# Fitting a helical minibinder to a mixed nonpolar and charged surface

A surface that sets nonpolar side chains among charged ones poses a chemical problem. A binder has to cover the nonpolar groups without cutting the neighboring charges off from water or from a suitable partner. The site studied here, on an NYN domain-containing protein from a Limisphaerales bacterium, is of this kind. All structures and binding effects below come from computation, and none is an experimental measurement.

Target sequence: MNYVRILIDGYSLLHAWPELCGSNPPHSEAARDALLKMMRLYHDVAGIPVTIFYDGAGAFPETAPDSTAEVEIIYSSACQTADQLIERTALRLTKFGEVAVVTDDEVESSLVRGFGCYTFSCAMFIEQVLTAVGQMRDRINQMRSTQKEQFGQKLLPNE

Starting binder, 94 residues: DDDDANALIEKLRKKFRKKYKKYADELEDAKKKKKSKKAIDILEFLLALFTAGKKEISKLYKEGKDNNKGKSPVKLLKKIADRAEKYLKDFEKN

In silico complex, binder last:
Amino acid sequence: MNYVRILIDGYSLLHAWPELCGSNPPHSEAARDALLKMMRLYHDVAGIPVTIFYDGAGAFPETAPDSTAEVEIIYSSACQTADQLIERTALRLTKFGEVAVVTDDEVESSLVRGFGCYTFSCAMFIEQVLTAVGQMRDRINQMRSTQKEQFGQKLLPNE
Amino acid sequence: DDDDANALIEKLRKKFRKKYKKYADELEDAKKKKKSKKAIDILEFLLALFTAGKKEISKLYKEGKDNNKGKSPVKLLKKIADRAEKYLKDFEKN
Repeated sequence: MNYVRILIDGYSLLHAWPELCGSNPPHSEAARDALLKMMRLYHDVAGIPVTIFYDGAGAFPETAPDSTAEVEIIYSSACQTADQLIERTALRLTKFGEVAVVTDDEVESSLVRGFGCYTFSCAMFIEQVLTAVGQMRDRINQMRSTQKEQFGQKLLPNE
Repeated sequence: DDDDANALIEKLRKKFRKKYKKYADELEDAKKKKKSKKAIDILEFLLALFTAGKKEISKLYKEGKDNNKGKSPVKLLKKIADRAEKYLKDFEKN
């Protein structure tokens, strides 16, 4: 399925992804940075734009400094939860094509499916990301092996 | 209790149907009177929210006739209704 955008409940995904967080708590800046890096890699391989939503505390929703059009990072406000912002954004985007929402929240999932969106559990989405990234790594390793074989006669005597 | 769960589901079905009709009528009136885009967008979102809630209630009503599922669907349905009420309160403040 080729979505116009995937909307991600950032802390739900981080909580479900201890391998990505490592020793960092899911609500930490380090965990958020790891997710951003992984979503940039996912976009490079799948070509699907994503938006990661986190709860914020400011007066207005804010776009993070490291946000790009292809991998957006949006913090909600003190008056509006990330769930509310995801639900409104999901409805708005449906007029442009197919939208997917990544969440483990049953209410959010039920409502956005009612809007006509597709949903992933966090576990299903993690599997999809790791599969896509792994397939690209295999293709890159094939290219490196072919290139190394092409020049191996010159400099690699123990091949 | 299954009887209590079925009564709550039917009460919420009636409430959602009433709200759907109210906001569908208000949306049509707002479009005819060329109200602001912000007001129309909020009414469209509220209508979509109650439509989604109505669909979910219909699913849970069918599944709620099965053993032990009535309690879990009732909790989810209450949470959906609370989410819709919060959006409505935010709309009425503006």

The largely helical site includes the target's nonpolar L91, V107, L111 and F115, its acidic D83, E87, D105, E106 and E108, and its basic R88 and R113. The binder meets it with helices 2 and 3. Each design is built from and compared with the best one so far, called the reference. Mutations always refer to the binder, and target residues are identified as such.

## L49R + K55S

L49R + K55S is computed to be unfavorable. In the reference, L49 on helix 2 lies against target L111, while K55 only grazes target G114. The variant has no reliable pose, so its contacts are unknown. A charge in place of a leucine contact is a plausible cost, although K55S may contribute.

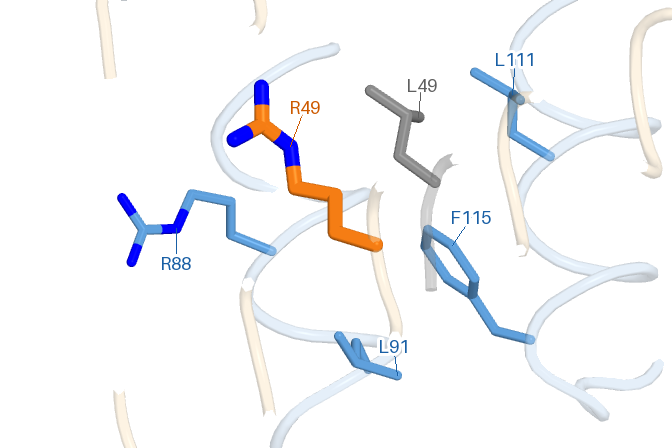
L49R laid onto the earlier design's pose, with the old side chain in gray, the new one in orange and target R88, L91, L111 and F115 in blue. Each close-up shows one of several predicted models, with close polar atoms joined by dashes; the discussion ignores those that don't recur across predictions.

## A52L + L76Y

This pair comes out behind in the prediction. A52 on helix 2 nestles against target L111, G114 and F115, and L76 on helix 3 rests on target E106 and V107. Both replacements are larger. Leucine may crowd the close approach that alanine allows, but the model cannot place the variant with confidence.

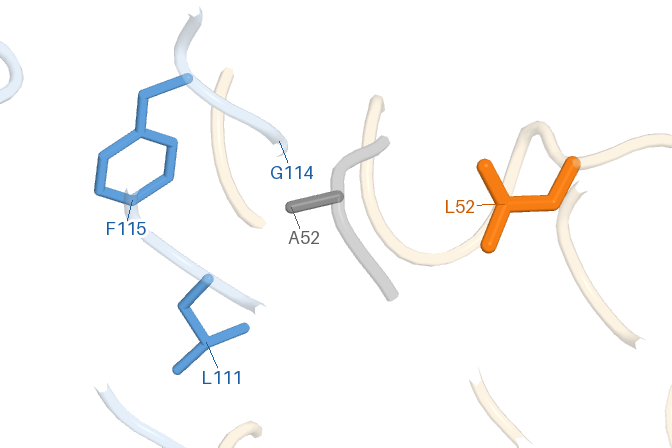
A52L laid onto the earlier design's pose, with target L111, G114 and F115.

## E44F + F45I

Combining E44F with F45I is expected to hurt. On helix 2, E44 hardly reaches target L91, whereas F45 spreads across target E87, R88, L91 and F115. The binding mode becomes uncertain. A branched isoleucine may cover less of this surface, and a ring moved one position along evidently does not rescue the design.

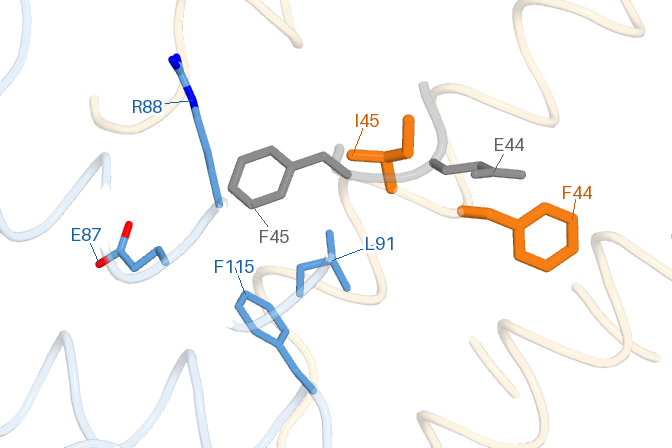
F45I and E44F with target E87, R88, L91 and F115.

## L49Y + K86D

The prediction puts L49Y + K86D behind the reference, with no dependable pose. Tyrosine brings a bulky ring and a hydroxyl to the contact with target L111. K86 on helix 3 only brushes target Q84, but reversing its charge could also matter beside an acidic surface.

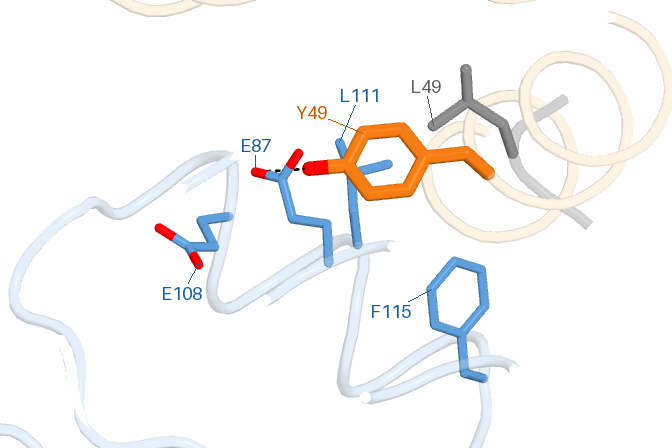
L49Y with target E87, E108, L111 and F115.

## E44A + L76F

E44A + L76F is computed to be unfavorable. It trims a residue at the margin of target L91 and enlarges the one resting on target E106 and V107. The variant's placement is unresolved, and the old contacts offer no clear explanation.

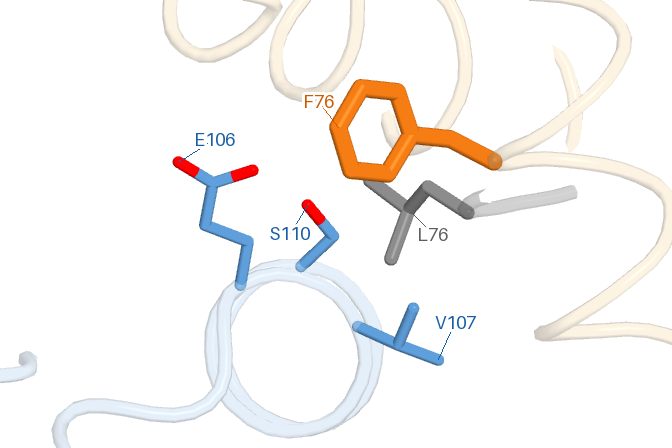
L76F with target E106, V107 and S110.

## E56D + L76D

These two aspartates are expected to hurt, and neither has a well-defined place on the target. E56D shortens a helix 2 side chain that leans on target S110. L76D puts a negative charge where leucine meets target E106 and V107, which probably adds repulsion and weakens packing. The starting design remains the reference.

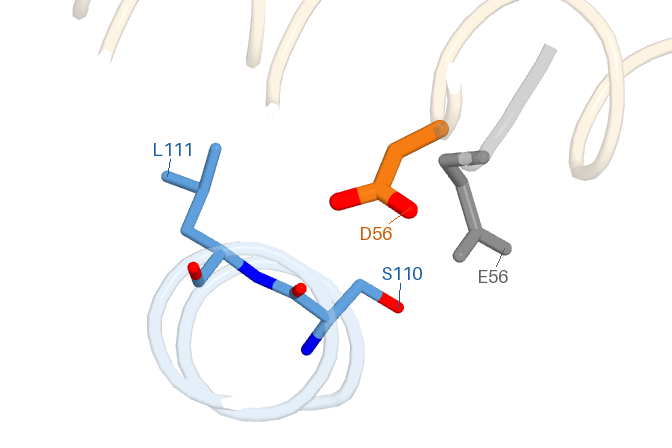
E56D with target S110 and L111.

## D2L + I42D

D2L + I42D comes out ahead in the prediction. Position 2, on helix 1, makes no lasting target contact with either side chain. On helix 2, I42 only skims target R88, but D42 forms a salt bridge with it. This charge pair is the likely source of the gain, though an indirect effect of D2L cannot be excluded. Both mutations enter the reference.

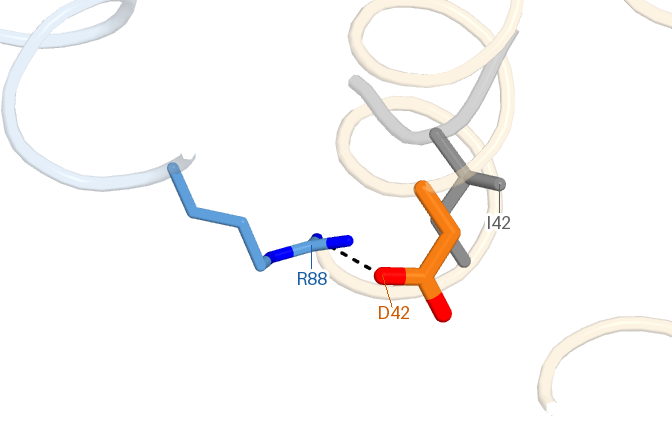
I42D with target R88.

## F45L + A48E

F45L + A48E is computed to be strongly unfavorable, and the model finds no convincing pose. F45 and A48 both lie against target L91 and F115 in the reference. Shrinking the former while charging the latter may leave this nonpolar patch poorly covered and a carboxylate short of water.

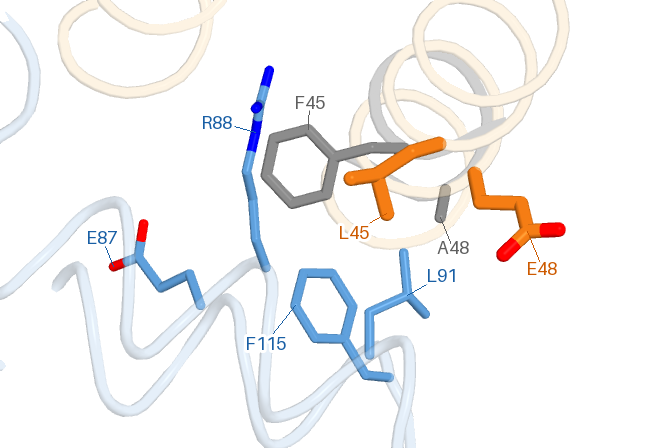
F45L and A48E with target E87, R88, L91 and F115.

## A84V + Y87R

With A84V + Y87R, the design comes out far ahead in the prediction. On helix 3, Y87 hydrogen bonds to target E87 and to the backbone of target Q84. R87 gives up those bonds, keeps the packing against target Q84 and forms a salt bridge with target E87. V84 lightly touches target L111, where alanine has no persistent contact.

Neighboring contacts shift too. Binder R83 gains a salt bridge with target E108 and packing against target L111, which binder L49 leaves. Binder F45 loses target F115 and gains target Q84. Better charge pairing probably contributes, but the gain belongs to the two mutations together, and both are carried forward.

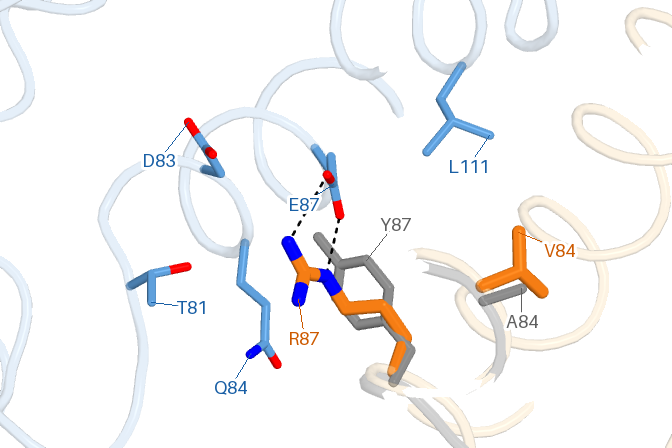
Y87R and A84V with target T81, D83, Q84, E87 and L111.

## E44K + L76F

E44K + L76F is computed to be roughly neutral and is not retained. K44 stays as peripheral to target L91 as E44 is. F76 adds target V107 to the contact that leucine makes with target E106, without a net benefit. Phenylalanine can therefore be accommodated here, and the earlier setback with L76F may reflect its partner mutation or the different reference.

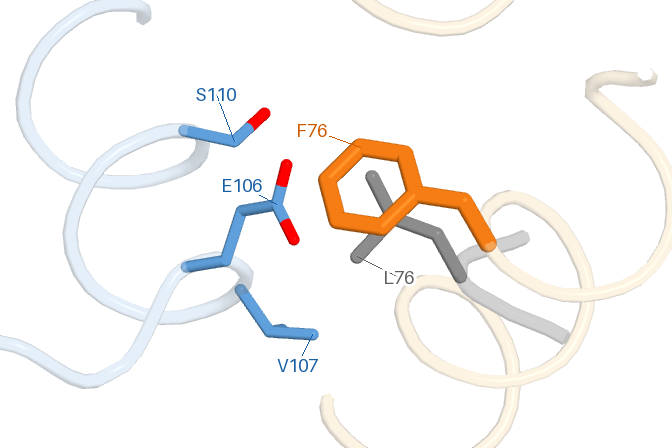
L76F with target E106, V107 and S110.

## F45R + L49V

This combination is expected to hurt badly. In the current reference, F45 covers target Q84, E87, R88 and L91, and L49 rests on target F115. No trustworthy pose emerges. Arginine may be repelled by target R88, and valine has less reach than leucine. All the F45 replacements so far remove a broad aromatic face, a possible common cause of their predicted losses.

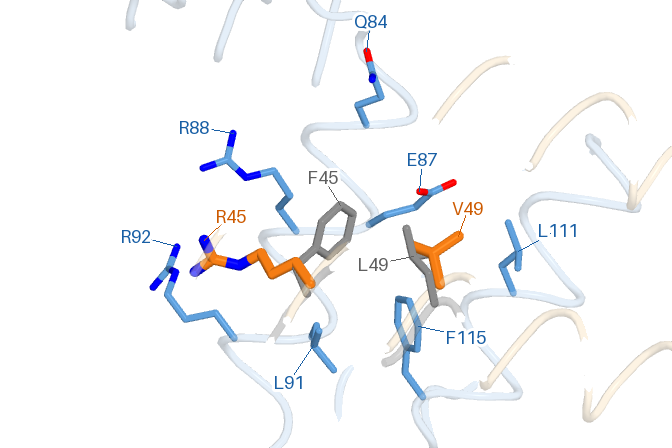
F45R and L49V with target Q84, E87, R88, L91, R92, L111 and F115.

## E56A + K79R

E56A + K79R is computed to be favorable and becomes the reference. On helix 3, R79 keeps the lysine's packing against target V107 and adds a salt bridge with target D105, perhaps because its guanidinium reaches farther. A56 retains only a faint contact with target S110. Removing a negative charge near an acidic site may help as well, so the credit cannot be divided.

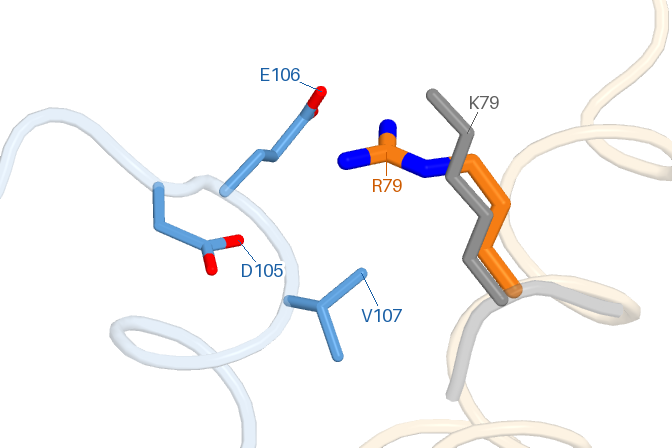
K79R with target D105, E106 and V107.

## K55N + D90H

K55N + D90H falls behind in the prediction and is set aside. In the reference, K55 now lies along target G114 and hydrogen bonds to its backbone, whereas the shorter N55 scarcely reaches it. On helix 3, H90 keeps the aspartate's glancing contact with target Q84 and adds another with target C79. The lost hydrogen bond is the more apparent cost.

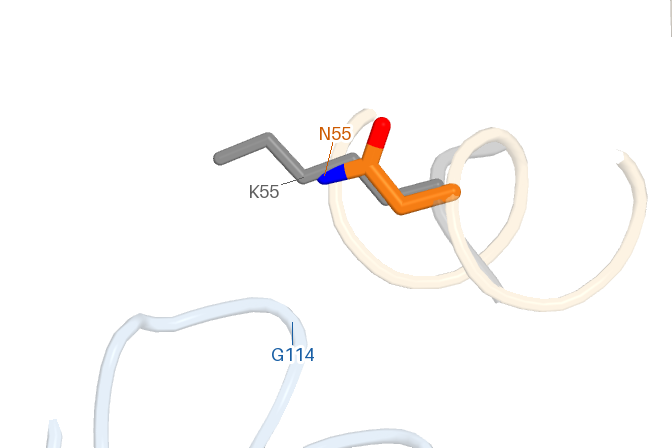
K55N with target G114.

## A48Y + R83K

A48Y + R83K is computed to be highly unfavorable. Y48 keeps target L91 but loses target F115, and binder L49 loses that same partner. K83 preserves the arginine's salt bridges with target D83, D105 and E108 and its packing against target V107 and L111. Binder D90 gains a hydrogen bond to target Q84.

The pattern suggests that tyrosine is too large for a close fit around target F115. Lysine could still form weaker versions of the same salt bridges, so it is not cleared.

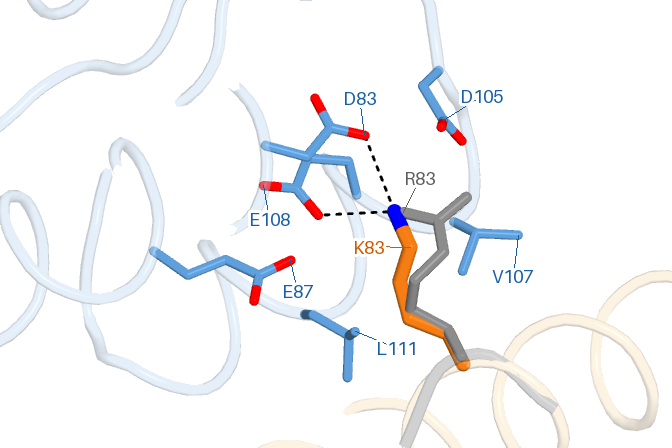
R83K with target D83, E87, D105, V107, E108 and L111.

## R83D + D90R

The prediction places R83D + D90R far behind the reference. Aspartate at binder position 83 keeps the contact with target V107 but loses target L111 and the salt bridges to target D83, D105 and E108. Binder R87 also stops packing against target Q84. R90 gains a hydrogen bond to target Q84 and binder F45 regains target F115, yet these do not compensate. The likeliest cause is a negative charge facing the acidic cluster.

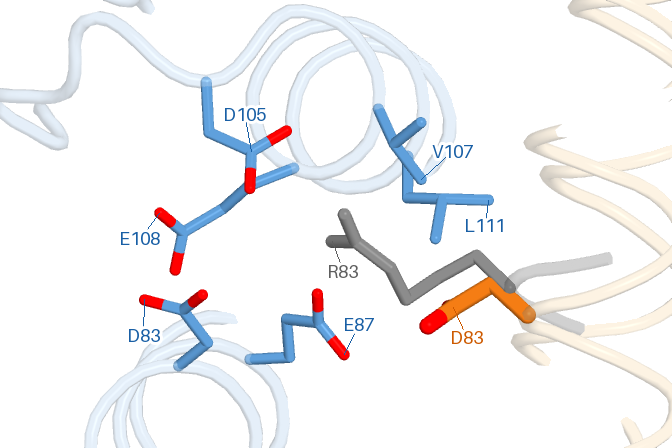
R83D with target D83, E87, D105, V107, E108 and L111.

## The resulting complex

The best design overall carries D2L + I42D + E56A + K79R + A84V + Y87R. It comes out far ahead of the start in the prediction, with a confidently modeled interface.

Final binder sequence: DLDDANALIEKLRKKFRKKYKKYADELEDAKKKKKSKKAIDDLEFLLALFTAGKKAISKLYKEGKDNNKGKSPVKLLKRIADRVEKRLKDFEKN

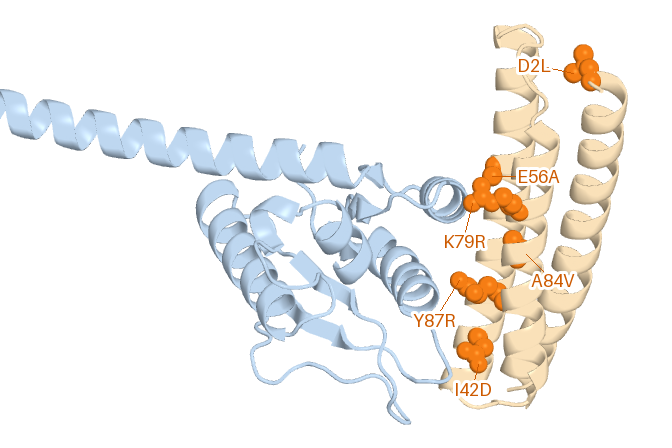
The final complex, with the target in pale blue, the binder in pale orange and side chains that differ from the start as orange spheres.

## What the target asks of a binder

The predictions favor charge matching around a close-fitting nonpolar center, although paired mutations make each single-position preference an inference. On helix 3, they favor arginines at binder positions 79, 83 and 87. R79 pairs with target D105, R83 with target D83, D105 and E108, and R87 with target E87. Binder L76 rests on target E106 and can give way to phenylalanine, while binder I80 covers target V107.

On helix 2, the predictions favor an aspartate at position 42 opposite target R88 and an aromatic F45 over target E87 and R88. Small A48 and A52, together with L49, fit the patch formed by target L91, L111 and F115, and the long K55 reaches the backbone of target G114.

The changes to avoid on the binder are those found in designs computed to be unfavorable: acids at 76 or 83, bulk at 48 or 52, charge at 48 or 49, loss of F45 or L49, and shortening of K55.